Mutations in a helical minibinder against Folsomia candida superoxide dismutase

A tryptophan on a strand of superoxide dismutase [Cu-Zn] isoform X1, from Folsomia candida, marks the site addressed by this 66-residue minibinder. All structures and binding outcomes described here come from computational prediction, not from measurement.

Target sequence: MIPKILVVGILLIHQSQGQPPQQQITKAVACFNIGNEKSGVNGVLEIYQDPSGSAVYITGQISGLQPNTVHGFHVHQFGDVRQGCDSLGGHFNPWNQSHGGPWDYARHVGDLGNIKADATGQATVNIWDSLISLNGVNSIVGRGFAIHEKEDDLGRGSNPESRMNGNSGPRIACGIIGVL

Starting binder sequence: DLEEMRAFYRRRYKKNVAKYRQYYRKYKSSTDPEERKTYKFYADAYRQMAKQMKKNLDELDREAQQ

Co-folded model of the target and the binder:
Amino acid sequence: MIPKILVVGILLIHQSQGQPPQQQITKAVACFNIGNEKSGVNGVLEIYQDPSGSAVYITGQISGLQPNTVHGFHVHQFGDVRQGCDSLGGHFNPWNQSHGGPWDYARHVGDLGNIKADATGQATVNIWDSLISLNGVNSIVGRGFAIHEKEDDLGRGSNPESRMNGNSGPRIACGIIGVL
Amino acid sequence: DLEEMRAFYRRRYKKNVAKYRQYYRKYKSSTDPEERKTYKFYADAYRQMAKQMKKNLDELDREAQQ
Repeated sequence: MIPKILVVGILLIHQSQGQPPQQQITKAVACFNIGNEKSGVNGVLEIYQDPSGSAVYITGQISGLQPNTVHGFHVHQFGDVRQGCDSLGGHFNPWNQSHGGPWDYARHVGDLGNIKADATGQATVNIWDSLISLNGVNSIVGRGFAIHEKEDDLGRGSNPESRMNGNSGPRIACGIIGVL
Repeated sequence: DLEEMRAFYRRRYKKNVAKYRQYYRKYKSSTDPEERKTYKFYADAYRQMAKQMKKNLDELDREAQQ
């Protein structure tokens, strides 16, 4: 009877050191400079967390849109732009909900509705949202905004795609949401 | 379901009203121009968000009666 040789790899246990105090992110910024070669759409949005942590404010200007048009505006899951705006993935949806408008019970966390271009092709963005955050499980930090070619129907369309992406069409510009 | 939706909108409504009142009180009591501008801005935002939740509740109630 040949005795078995026990080969055991010794796993060293790493003890974690104390963590620094948690810092709240209160400001972020996104530059719309990705995936916009054909559209020419560009701009900068700043993002502020209300000091109480209850709501987020998004403000800024987007230029280069077709005059008097409406465009879906969403946070996508990833901040990956190695394949342009397509590598951002789908709408940020950590709670596995259907697509909706920003005031709906059923919505993706990233469902921020629409932005509207004026007669000069500029959209002035002023969005308050109670579901997105700069901190915690609904944090949009490090993810990406995308502006879509078409209007988001807010999940109210008659086809199945309405409840998945709002029939917003292709992403015509995107920007990564960085800490400010 | 309908009861979960109603509870969600009502909870959001109450939270937004409470935040509106909090910031409005700060606005009324502050003497610093920068603070007053900021508090009024937040108060107005929460007032509008509460108004939207009220609209959602009213619409939900109308659809439930059909």

The tryptophan is target W128. Initially, binder helix 2 covers it along with target Y57, W103 and the loop from D50 to A55, while helix 1 meets that same loop and target Y105. Each step mutates the parent sequence, meaning the best design so far.

In step 1, E4V, M5L, R12Y and K15E, placed in helix 1 of the parent sequence, shift predicted binding very unfavorably. Binder M5 originally rests against target Y105, and binder R12 hydrogen-bonds to the target S130 backbone; the other two make only glancing contacts. The variant cannot be placed reliably, leaving the cause unresolved.

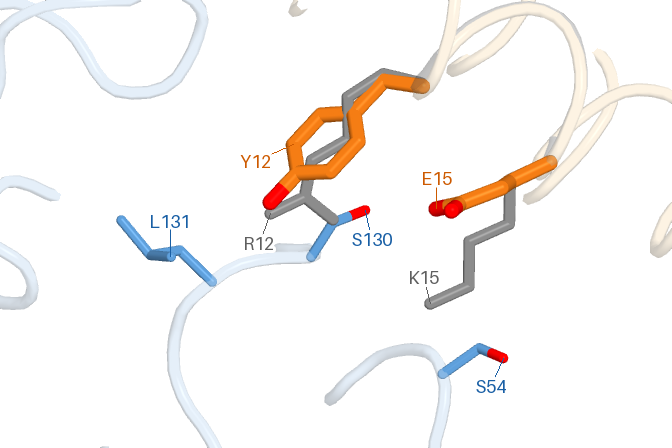
R12Y and K15E, laid onto the earlier pose near target S54, S130 and L131, with old side chains gray, new ones orange and target residues blue. Each close-up shows one of several predicted models, with close polar atoms joined by dashes; the discussion ignores those that don't recur across predictions.

What M5W, F41V, Q52S and N56M do in step 2 is sharply reduce predicted binding. All four original residues meet target aromatics: M5 at Y105, F41 at Y57 and W128, and Q52 and N56 at W103. Smaller side chains at binder positions 41 and 52 may cover those rings poorly, but no dependable pose emerges.

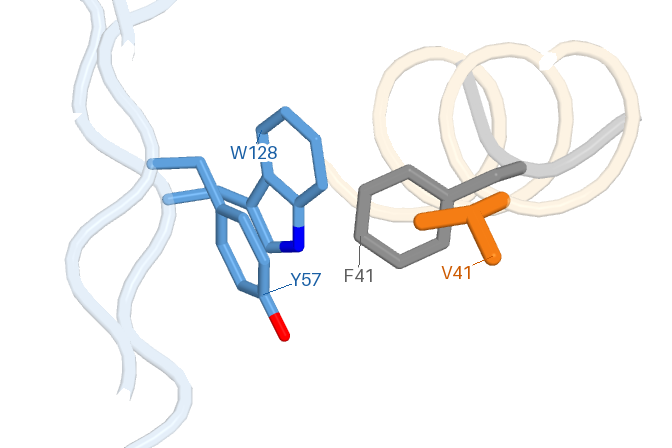
F41V beside target Y57 and W128.

In the E4Q and Y23E variant of step 3, the binder's modelled hold is far weaker, and its placement is uncertain. Binder Y23 normally lies against target D50 and hydrogen-bonds to it. Glutamate would bring a negative charge near that aspartate, so repulsion is plausible, although E4Q may contribute.

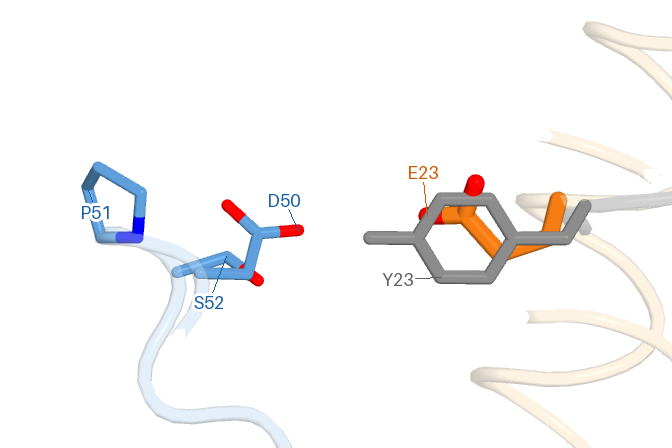
Y23E beside target D50, P51 and S52.

Step 4 introduces E4H, F8Y, F41P and N56S, which shift predicted binding unfavorably. Binder Y8 keeps the packing on target Y105, but P41 loses target Y57 and only grazes W128, and S56 drops the hydrogen bond to the target W103 backbone. Proline may also distort helix 2.

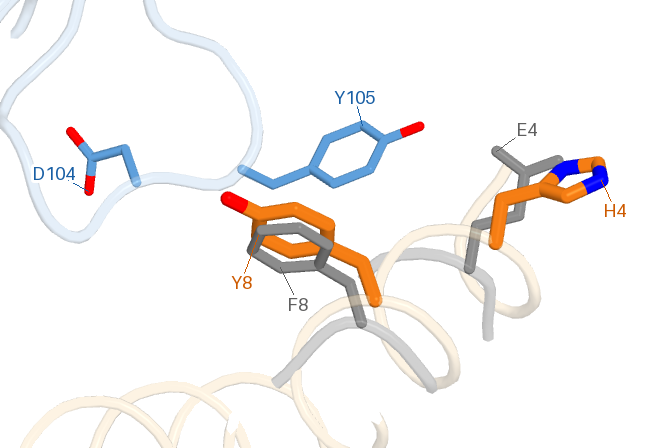
F8Y and E4H beside target D104 and Y105.

The effect of K19N and Y46L in step 5 is to greatly reduce computed binding, leaving no reliable pose. In the parent, binder K19 touches target S52, while binder Y46 nestles into the same loop, hydrogen-bonding to target D50 and the A55 backbone. Leucine can form neither bond, which may account for the loss.

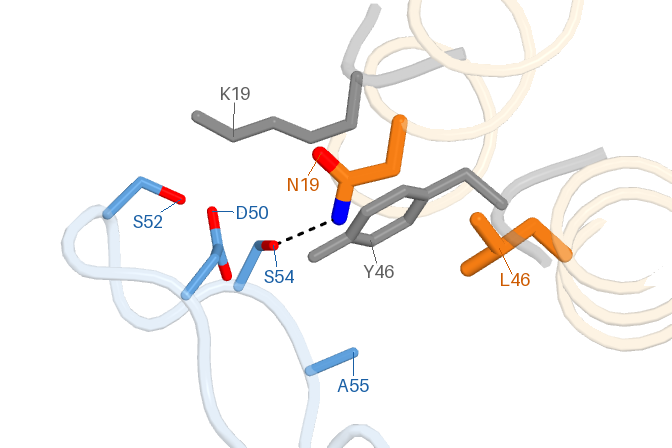
Y46L and K19N beside target D50, S52, S54 and A55.

With Y42F and A45G in step 6, the predicted hold is stronger, and both mutations enter the parent sequence. Binder F42 still contacts target D50 and W128, though no longer P51. G45 only brushes target W128, where alanine packed, and binder M49 now reaches target D129. Removing a methyl group may let helix 2 settle around the tryptophan, but this step does not separate the two mutations.

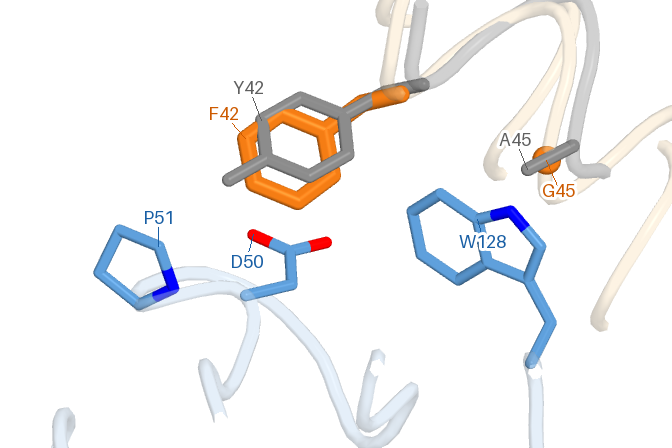
Y42F and A45G beside target D50, P51 and W128.

M49L, placed in that parent in step 7, shifts predicted binding favorably and is carried forward. Leucine keeps methionine's contacts with target W103, W128 and D129 and adds A55, while binder Y46 gains a hydrogen bond to the target S54 backbone. The branched, less flexible side chain appears to fit better between the two tryptophans.

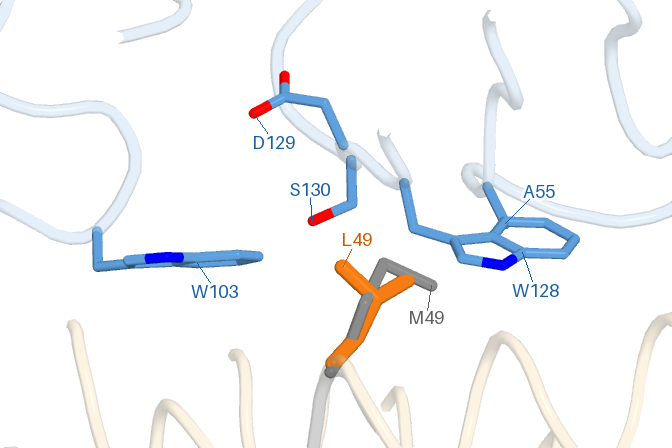
M49L, with the old binder laid onto the new pose, among target A55, W103, W128, D129 and S130.

What M5Y, Y23K, E34Y and T38Y do in step 8 is leave predicted binding about as it was, so the parent stands. Binder K23 forms a salt bridge with target D50 in place of tyrosine's hydrogen bond, but binder K19 loses the hydrogen bond it now makes to target S52. Binder Y5 preserves packing on target Y105, and the other new tyrosines add little contact.

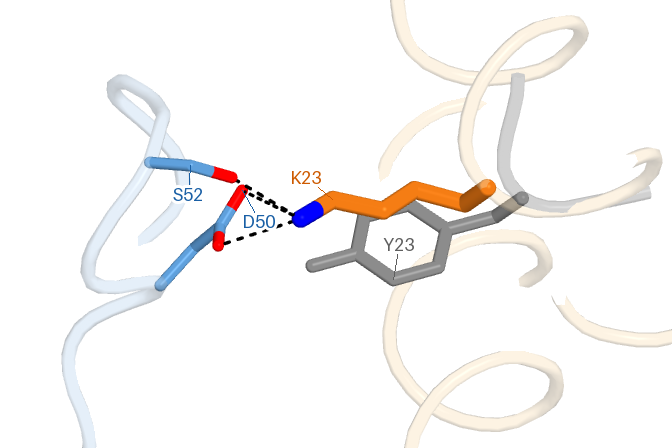
Y23K beside target D50 and S52.

In the F8I, R12L, Y46H and L49K variant of step 9, the modelled hold is far weaker, with no trustworthy pose. Lysine would put a charge where binder L49 meets both target tryptophans, and histidine may not reach the loop partners of binder Y46. The helix 1 mutations could also disturb contacts with target Y105 and S130.

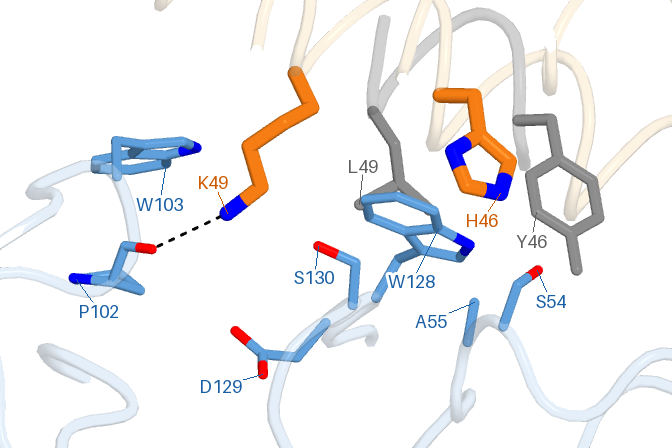
L49K and Y46H among target S54, A55, W103, W128 and D129.

Y9I, placed alone in the parent in step 10, shifts predicted binding very unfavorably. Isoleucine still touches target Y105 but cannot hydrogen-bond to its backbone. The binder moves, bringing its L60 against Y105 at the cost of the E4 hydrogen bond and F8 packing there. A flat ring at binder position 9 may be what keeps helix 1 seated.

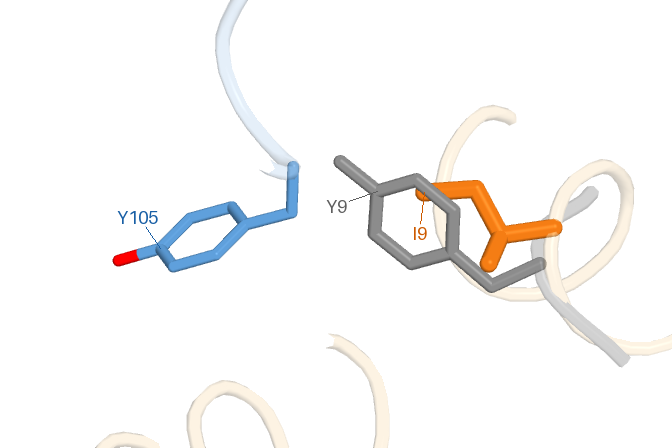
Y9I, with the old binder laid onto the new pose, beside target Y105.

The net effect of F8T, Y9F, K19M and T38S in step 11 is to leave computed binding essentially unchanged, and the parent is retained. Binder T8 and F9 both lie against target Y105, M19 trades hydrogen bonds to target S52 for packing, and S38 makes no steady contact. Phenylalanine also lacks the hydroxyl, suggesting that the ring is the important loss in Y9I.

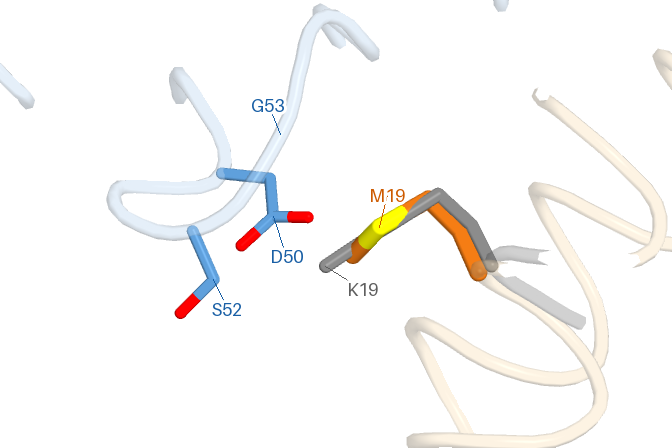
K19M beside target D50, S52 and G53.

In the G45V variant of step 12, the predicted hold is much weaker. Valine presses on target W128, as does binder Q48, but binder F41 and F42 both lose that tryptophan. The branched side chain seems to act as a wedge, gaining contact while displacing its aromatic neighbors.

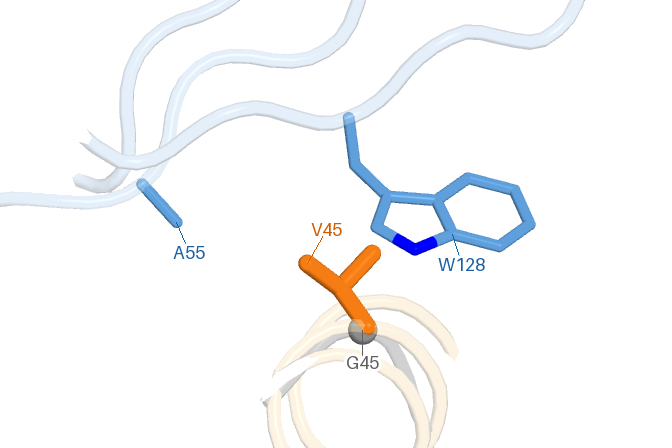
G45V beside target A55 and W128.

Step 13 places F8T, Y9F, K19M and Y23K in the parent; they shift predicted binding favorably and are all kept. Binder T8 and F9 maintain packing on target Y105, and M19 only skims the target loop. Binder K23 forms a salt bridge with target D50 and hydrogen-bonds to S52. Comparison with step 11 points toward this charge pairing, but T38S also differs and the step 8 variant gains nothing with Y23K, so any benefit probably depends on context.

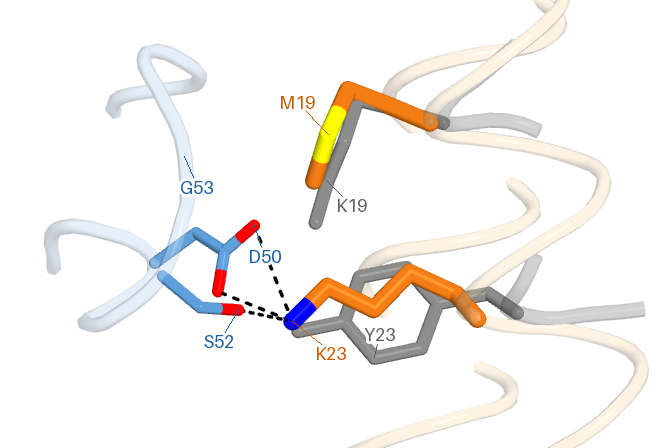
Y23K and K19M beside target D50, S52 and G53.

What F42Y does in step 14 is leave predicted binding roughly where it was, and F42 stays. The restored hydroxyl adds hydrogen bonds to the backbone of target Q49 and D50, perhaps only repaying the cost of shedding water. This tolerance hints that A45G matters more than Y42F in step 6.

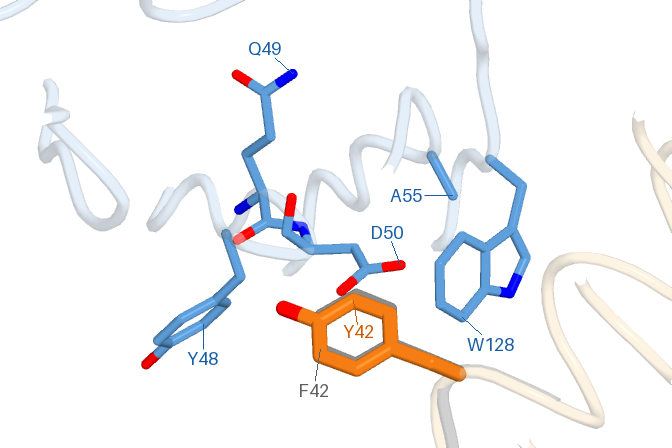
F42Y among target Y48, Q49, D50, A55 and W128.

With E4D and F41L in step 15, the modelled hold is about the same, and neither is adopted. The shorter binder D4 loses the hydrogen bond to target Y105, while L41 still covers target Y57 and W128. A sizable hydrophobic side chain apparently suffices at position 41.

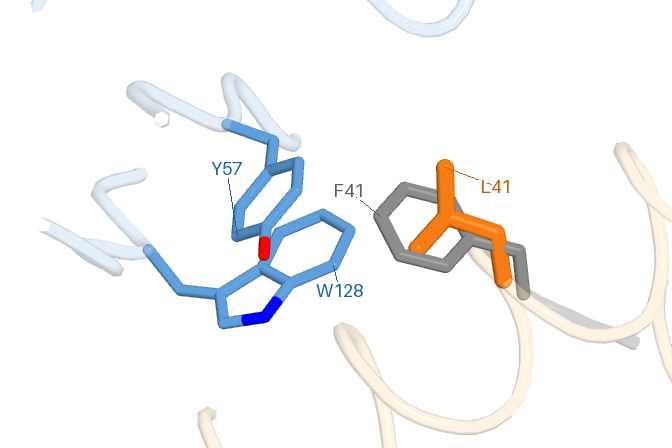
F41L beside target Y57 and W128.

K23S and Y46F, introduced in step 16, shift predicted binding very unfavorably. Binder S23 loses both the salt bridge to target D50 and the bond to S52. Binder F46 stays against the loop but gives up the hydrogen bonds to target D50, S54 and A55. Packing alone seems unable to replace these polar links, though the two losses cannot be weighed separately.

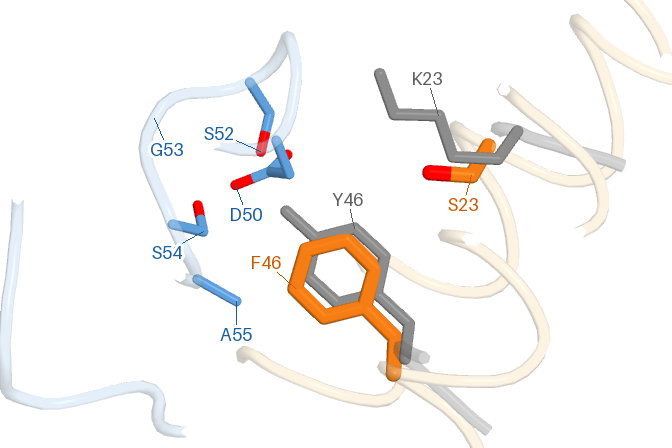
Y46F and K23S beside target D50, S52, G53, S54 and A55.

What M5L and F42L do in step 17 is sharply reduce predicted binding. Binder L5 still meets target Y105, but the E4 hydrogen bond and T8 packing there disappear. Binder L42 keeps target W128 while losing Q49 and D50, suggesting that a ring spans them better, although M5L may share responsibility.

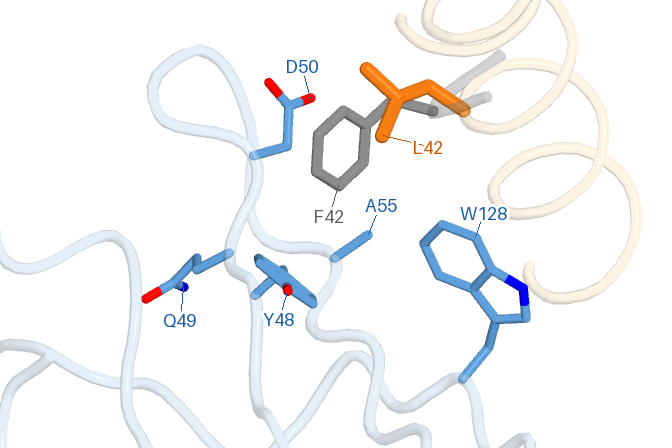
F42L among target Y48, Q49, D50, A55 and W128.

The best design overall comes from step 13 and carries F8T, Y9F, K19M, Y23K, Y42F, A45G and M49L. Its interface is confidently modelled, and its predicted binding is far better than that of the start.

Final binder sequence: DLEEMRATFRRRYKKNVAMYRQKYRKYKSSTDPEERKTYKFFADGYRQLAKQMKKNLDELDREAQQ

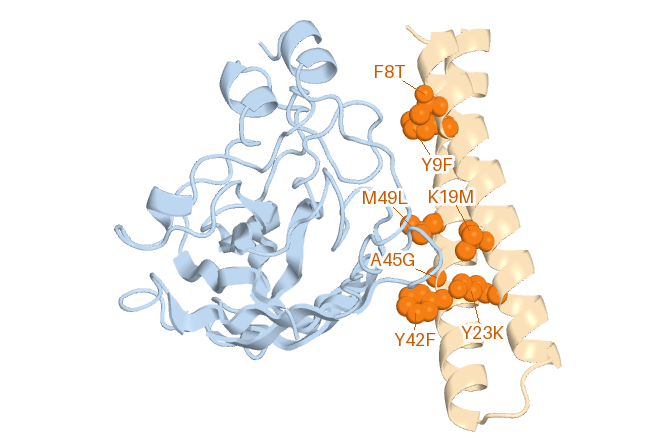
The final complex, with the target pale blue, the binder pale orange and side chains that differ from the start as orange spheres.

The predictions favor a binder that surrounds target W128 with a sizable hydrophobic residue at position 41, an aromatic at 42, a very small residue at 45 and leucine at 49, while binder Q52 and N56 meet target W103. At the target D50 loop, they favor tyrosine at binder position 46 and a long hydrogen-bond donor at 23, lysine in the best design. Against target Y105, they favor a ring at binder position 9, with more latitude at 4 and 8. The clearest things to avoid are valine at 45 and isoleucine at 9. Combined mutations also argue against an acid at 23, proline at 41, a charge at 49 and loss of the Y46 hydroxyl.